The target is a DUF1801 domain-containing protein from Macrococcus.

Target sequence: MNQETVYMDEFVSKLCDDKRTQFQQLYQLFKETSGYEGVLWGPSMVGFGEYHYEIDEKFEGDAPLVAFAIKKNKISLYLAPDNDERDVLLKSLGKHTVGKTCVYINQIEDIDTEVLKALIKSTMQYLKKKYQKT

Starting nanobody: QVQLQESGGGLVQAGGSLRLSCAVSGSTDRIEIEDWYRQAPGKQRELVASLLDGVIAAYADSVKGRFTITRDNAKNTVYLQMNSLKPEDTAVYYCHAQSDLEDPEEGDLDYWGQGTQVTVSS

Backbone model:
Amino acid sequence: MNQETVYMDEFVSKLCDDKRTQFQQLYQLFKETSGYEGVLWGPSMVGFGEYHYEIDEKFEGDAPLVAFAIKKNKISLYLAPDNDERDVLLKSLGKHTVGKTCVYINQIEDIDTEVLKALIKSTMQYLKKKYQKT
Amino acid sequence: QVQLQESGGGLVQAGGSLRLSCAVSGSTDRIEIEDWYRQAPGKQRELVASLLDGVIAAYADSVKGRFTITRDNAKNTVYLQMNSLKPEDTAVYYCHAQSDLEDPEEGDLDYWGQGTQVTVSS
């Protein structure tokens, strides 16, 4: 039995009904758009794909290409903040706020899911061009 | 509304290890990024390790492979495990947290600890 699969099923089973519905909708949208299965990164972040990043040859780490997390009072979307196209697409996303790096929404019904798909594709293309060899 | 309390600093011989702790209290739901910075005498404060949402870690080149940043969500505590310490790691180490922009009354808030001294003798 895959250990990651067991954690995901257990995590989903403990969500209340409305959060579980939000999770299932976001999971399918990210999976279908990204082409990756979701993997838990820590307690609640579901990541799709993976890349190794370096900043000015001074900082480095590993991260998912795109991710989401269902939080107590919000949904976090992990979409690379230094992608210029992100800010353009966000203008058409619907109700959201922006943190230092993340985009936050209250629920999937508040946004245009076709714009979210475009954000996912744009983020992945940007990160692959920047950090994975052309 | 967020308080940061560092501990675990001290004097250690080169090649040794220390584990710094940063207890985070208050409205932790709002914290997006938690970092460790350090400042040696006469130098600018520099970022050492960063942790996005308790999961995505990044490290300065000078400490990669030697330092590890982690978070214990049950204790609301951020750790910096420092191995293979060198005299040039001597500095005051600061815990730092950044809130998201979701709270319109408080805005985008940075929180700093008071610092903990790490001294690595040769």

The structures here are predictions, and every binding outcome is computed from them rather than measured.

The first candidate pairs Ile33Asn in CDR1 with Ala57Ile in CDR2, which weakens predicted binding. In the starting nanobody, Ile33 only grazes target Lys100 and Thr101, while the Ala57 backbone hydrogen-bonds to target Tyr53. The mutant has no reliable pose. A branched side chain may crowd position 57, but either mutation could be responsible, and the starting design remains the baseline.

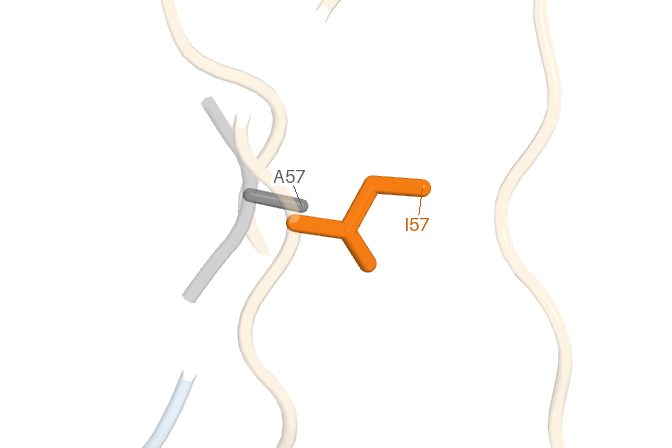
Ala57Ile, with the old side chain gray and the new one orange; target residues, blue in other close-ups, are too distant to appear. Throughout, dashed lines are the polar contacts of just the one model drawn; the text counts only contacts that most of the models share.

With Val55Leu in place in CDR2, predicted binding falls. The binder's valine rests against target Trp41 and Met45, and the leucine version cannot be placed with confidence. Both side chains are hydrophobic, so shape or length is the likelier problem.

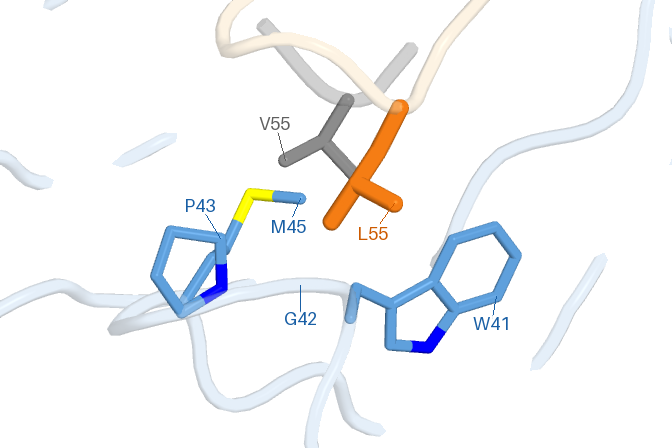
Val55Leu beside target Trp41, Gly42, Pro43 and Met45.

Glu32Asp in CDR1 plus Asp53Asn in CDR2, compared with the baseline, is predicted to roughly preserve affinity. Position 32 gives up hydrogen bonds to target Lys100, Thr101 and Tyr104 for a salt bridge to Lys71. Position 53 trades its own bridge to that lysine for a hydrogen bond and keeps its hold on target Tyr78. The changes may offset each other, and the pair is not adopted.

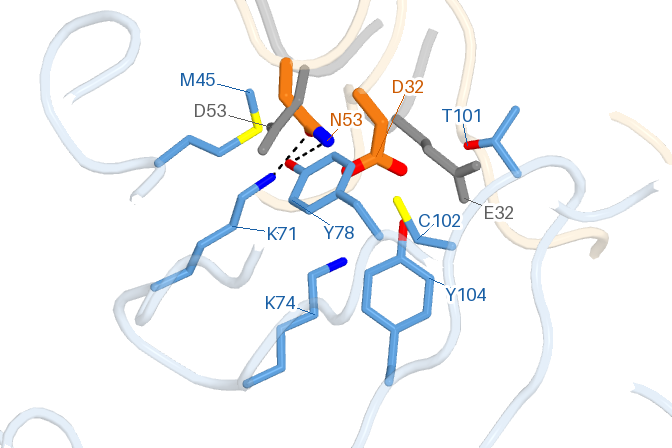
Glu32Asp and Asp53Asn among target Lys71, Lys74, Tyr78, Thr101 and Tyr104.

Glu32Asp with Ser99Trp in CDR3 improves predicted binding, and this becomes the baseline. Binder Asp32 now bridges to target Lys74, taking over from binder Asp100, which settles against target Gly99 and pairs backbones with target Lys100. Position 99, previously without a lasting contact, also bonds to Lys100 through its backbone.

The same Asp100 backbone pairing appears in the previous candidate, so shortening residue 32 may make room for CDR3. Still, neither mutation is tested alone, and the gain belongs to the pair.

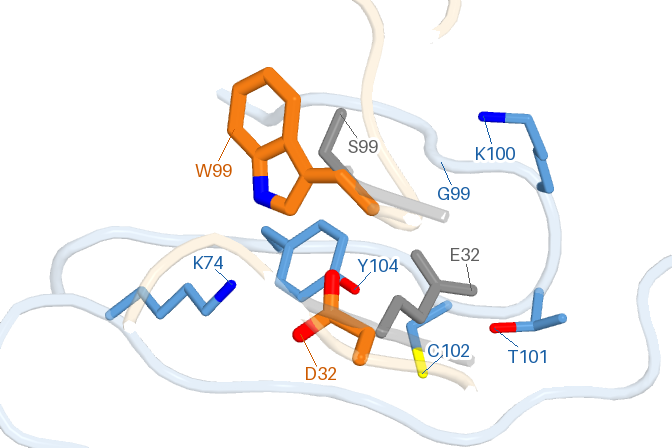
Glu32Asp and Ser99Trp with target Lys74, Gly99, Lys100, Thr101 and Tyr104.

With Asp53Ile in place, modelled binding drops. Isoleucine finds nonpolar contacts with target Met45 and Cys102, but cannot replace the salt bridge to Lys71 or the hydrogen bond to Tyr78. The bridge from binder Asp32 to target Lys74 also goes. This spot seems to value polar partners above extra packing, so aspartate stays.

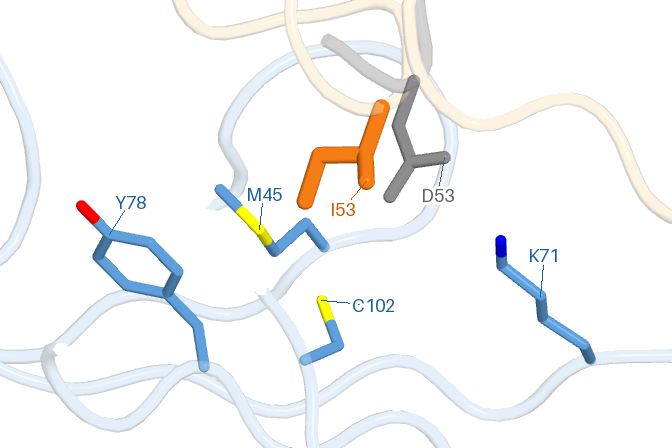
Asp53Ile among target Met45, Lys71, Tyr78 and Cys102.

Leu101Arg plus Asp108Tyr, both in CDR3, is predicted to reduce affinity sharply from the baseline. The leucine lies against target Thr97 and Tyr104, whereas arginine finds no stable partner. At 108, tyrosine still touches target Lys100 but cannot form the salt bridge. The pose shifts and CDR3 loses backbone bonds to that lysine. A more positive loop plausibly suits this lysine-bearing surface poorly.

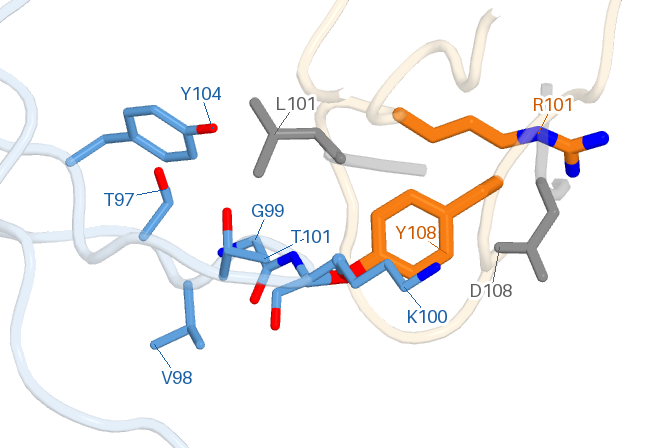
Leu101Arg and Asp108Tyr near target Thr97, Lys100 and Tyr104.

Tyr59Ile in CDR2 strengthens predicted binding and is carried forward. Both residues make the same backbone-to-backbone hydrogen bond with target Glu60, so the contacts do not explain the gain. Glu60 lies in a strand, and one possibility is that β-branched isoleucine favors the extended conformation needed to pair with it.

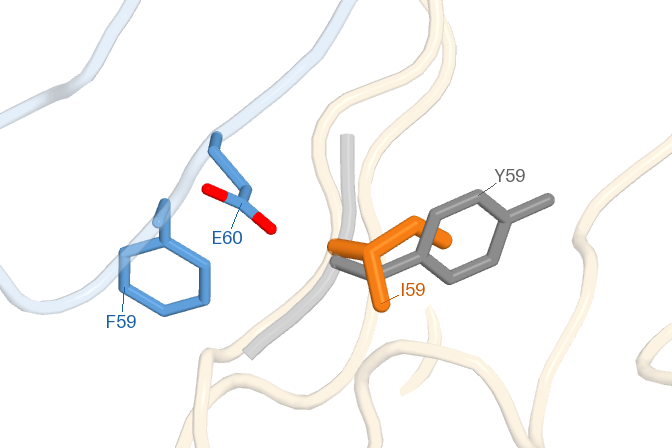
Tyr59Ile alongside target Phe59 and Glu60.

With Ala57Gly and Leu101Ile in place, predicted binding falls. The glycine keeps the backbone bond to target Tyr53, and the isoleucine still meets target Thr97 and Tyr104, but binder Asp100 loses a backbone hydrogen bond to target Lys100. Either added flexibility in CDR2 or altered branching in CDR3 could be the cost.

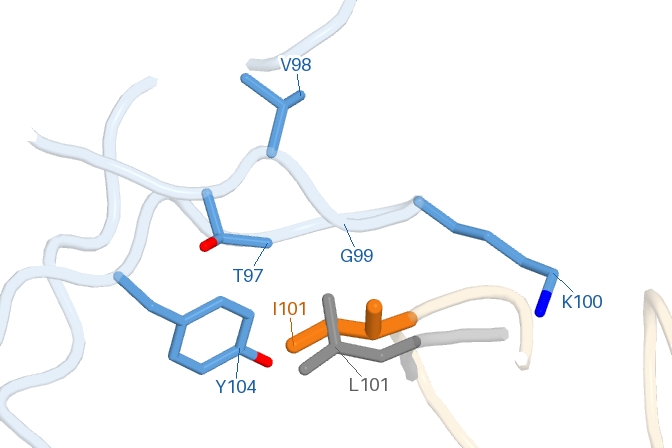
Leu101Ile near target Thr97, Gly99, Lys100 and Tyr104.

Ile56Arg plus Ile59Ser in CDR2 is expected to leave affinity far below the baseline. Binder Ile56 normally nestles against target Trp41, Met45 and Ala63, while Ile59 pairs with the target's Glu60 backbone. No dependable pose emerges for the mutant. Putting a charge into a hydrophobic patch is a likely penalty, though the serine may contribute.

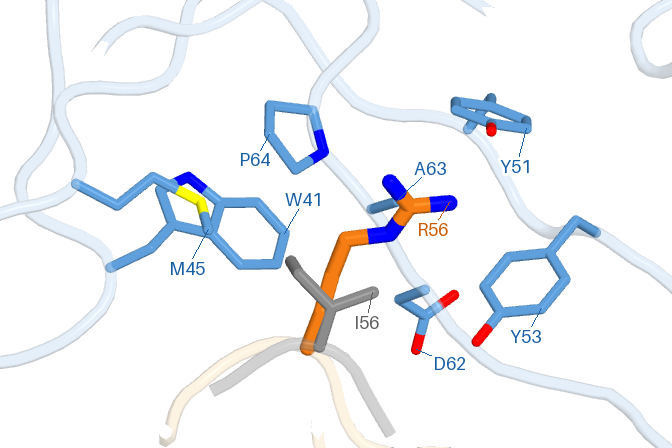
Ile56Arg with target Trp41, Met45, Tyr53, Ala63 and Pro64.

Ile59Pro weakens modelled binding. Proline touches target Phe59, but the backbone bond to target Glu60 disappears, as might be expected of a residue that has no amide hydrogen and fits strands poorly. Binder Leu47 also leaves target Phe59, and binder Ile56 leaves target Trp41 and Ala63. New contacts, including a salt bridge from binder Asp29 to target Lys72, apparently do not compensate.

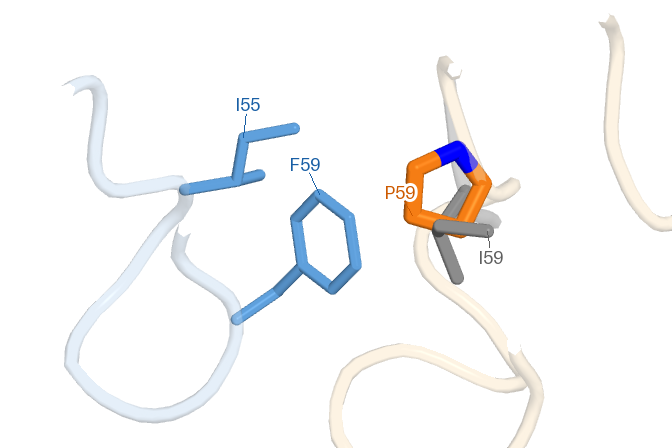
Ile59Pro near target Ile55 and Phe59, with the old binder laid onto the new pose.

With Ile33Val and Asp53Tyr in place, predicted binding falls steeply. The complex is too uncertain to read new contacts from. Binder Ile33 only brushes target Thr101, whereas Asp53 bonds to target Lys71 and Tyr78. That makes the bulky, uncharged tyrosine the stronger suspect, although the pair cannot prove it.

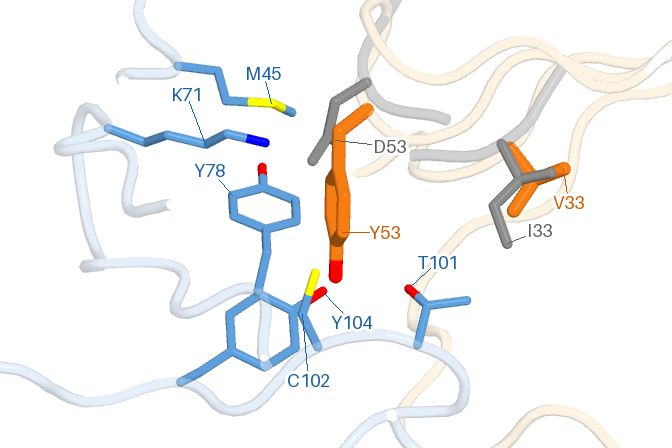
Asp53Tyr and Ile33Val, laid onto the earlier pose, near target Lys71, Tyr78 and Thr101.

Leu101Tyr, compared with the baseline, is predicted to reduce affinity greatly. The new ring keeps contact with target Tyr104 but loses Thr97. That is a small visible change for so large a drop, and it may mean that this site fits leucine's shape closely.

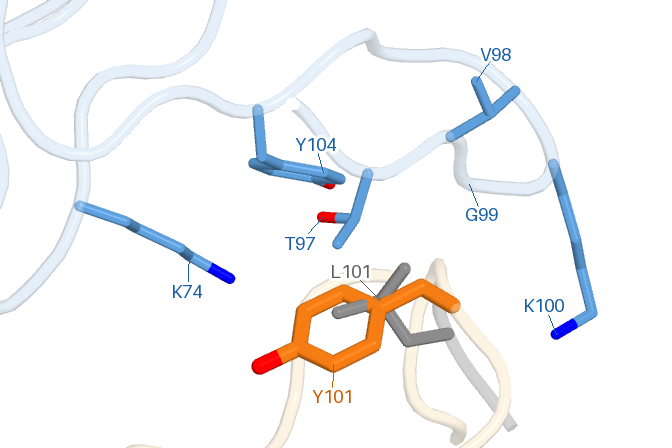
Leu101Tyr near target Lys74, Thr97 and Tyr104.

Trp99Asn with Asp108Glu severely weakens predicted binding. Glutamate keeps the salt bridge to target Lys100, but position 99 loses its backbone bond to that residue. Farther away, binder Ile56 lets go of target Trp41, Met45 and Ala63. Tryptophan may help hold CDR3 in shape, though its effect cannot be separated from that of the longer acid.

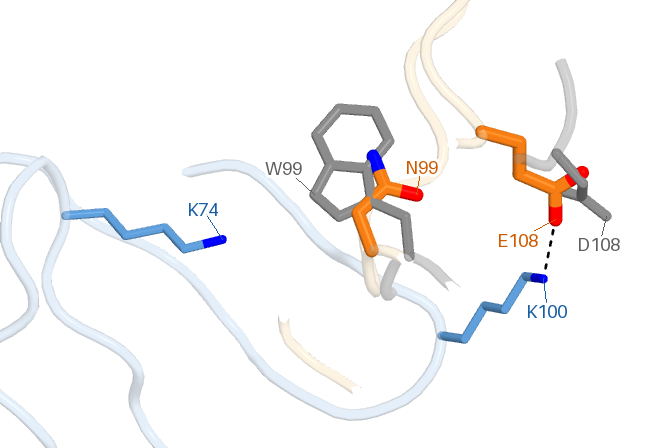
Asp108Glu and Trp99Asn with target Lys74 and Lys100.

With Ala58Thr in place in CDR2, predicted binding rises, giving a new baseline. Alanine simply rests on target Tyr53. Threonine keeps that contact, adds a hydrogen bond to the same tyrosine and reaches target Phe59. Its hydroxyl and methyl groups seem well matched to an aromatic surface that also offers a polar partner.

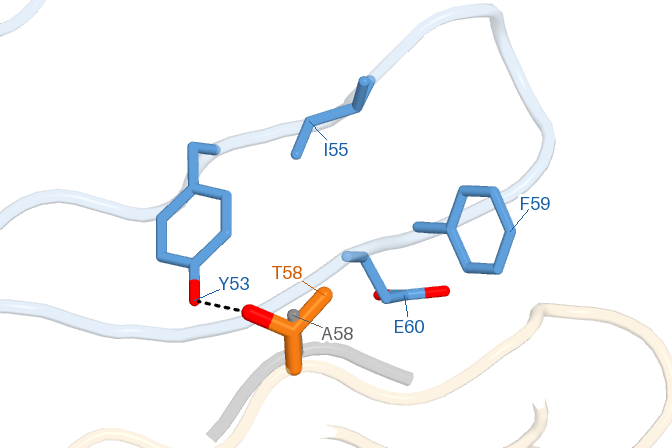
Ala58Thr beside target Tyr53, Ile55, Phe59 and Glu60.

Asp108Asn is predicted to leave affinity about level with the baseline. The salt bridge to target Lys100 fades to a glancing contact, which suggests that this charge pair contributes little, as is common for bridges exposed to water. The baseline keeps aspartate.

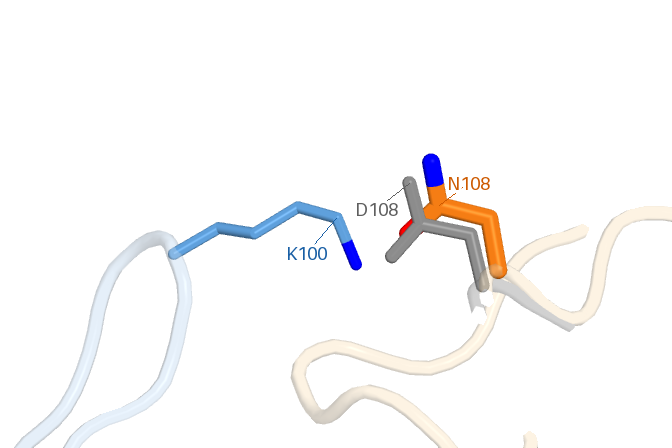
Asp108Asn beside target Lys100.

Ile59Asp weakens predicted binding and is not kept. The backbone bond to target Glu60 survives, so the contacts again offer no explanation. Aspartate is a poorer strand former than isoleucine and brings a negative charge near that glutamate, and either could matter.

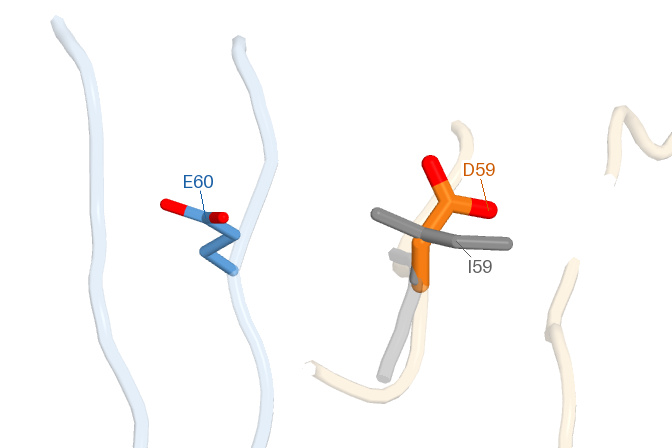
Ile59Asp beside target Glu60.

The best design overall carries Glu32Asp, Ala58Thr, Tyr59Ile and Ser99Trp. It has a confidently modelled interface and is predicted to bind far better than the starting nanobody.

Final sequence: QVQLQESGGGLVQAGGSLRLSCAVSGSTDRIDIEDWYRQAPGKQRELVASLLDGVIATIADSVKGRFTITRDNAKNTVYLQMNSLKPEDTAVYYCHAQWDLEDPEEGDLDYWGQGTQVTVSS

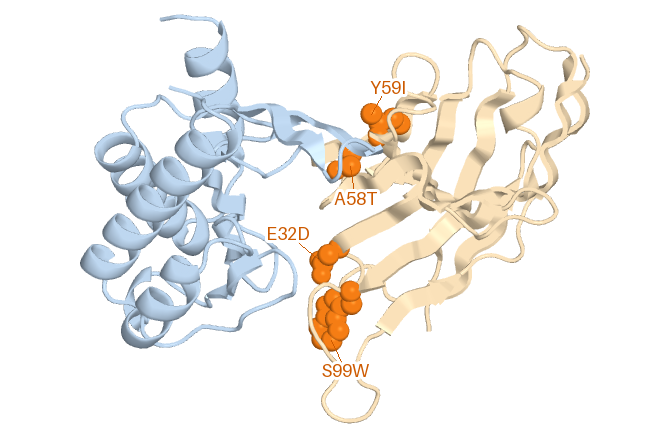
The final complex, with the target pale blue, the binder pale orange and the mutated side chains as orange spheres.

Against this target, the predictions favor an interface carried by CDR2 and CDR3. In CDR2, they prefer the branched hydrophobics Val55 and Ile56 against target Trp41 and Met45, and a small polar residue at 53 facing target Lys71 and Tyr78. Aspartate serves there, and asparagine is tolerated alongside Glu32Asp. Binder Ala57, Thr58 and Ile59 suit the target strands bearing Tyr53, Phe59 and Glu60, with support from binder framework residues Leu47, Ala60, Asp61 and Lys64.

Elsewhere, the predictions favor the short acid Asp32, facing target Lys74, together with Trp99. In that arrangement, binder Asp100 hydrogen-bonds along target Lys100 to Cys102, and binder Leu101 covers target Thr97 and Tyr104. The charge at binder position 108 appears dispensable.

The binder changes they disfavor are a hydrophobic residue at 53, leucine at 55, proline or aspartate at 59, and tyrosine at 101. Arginine at 56 or 101 and replacement of Ala57 or Trp99 also look risky, although that evidence comes only from paired mutations.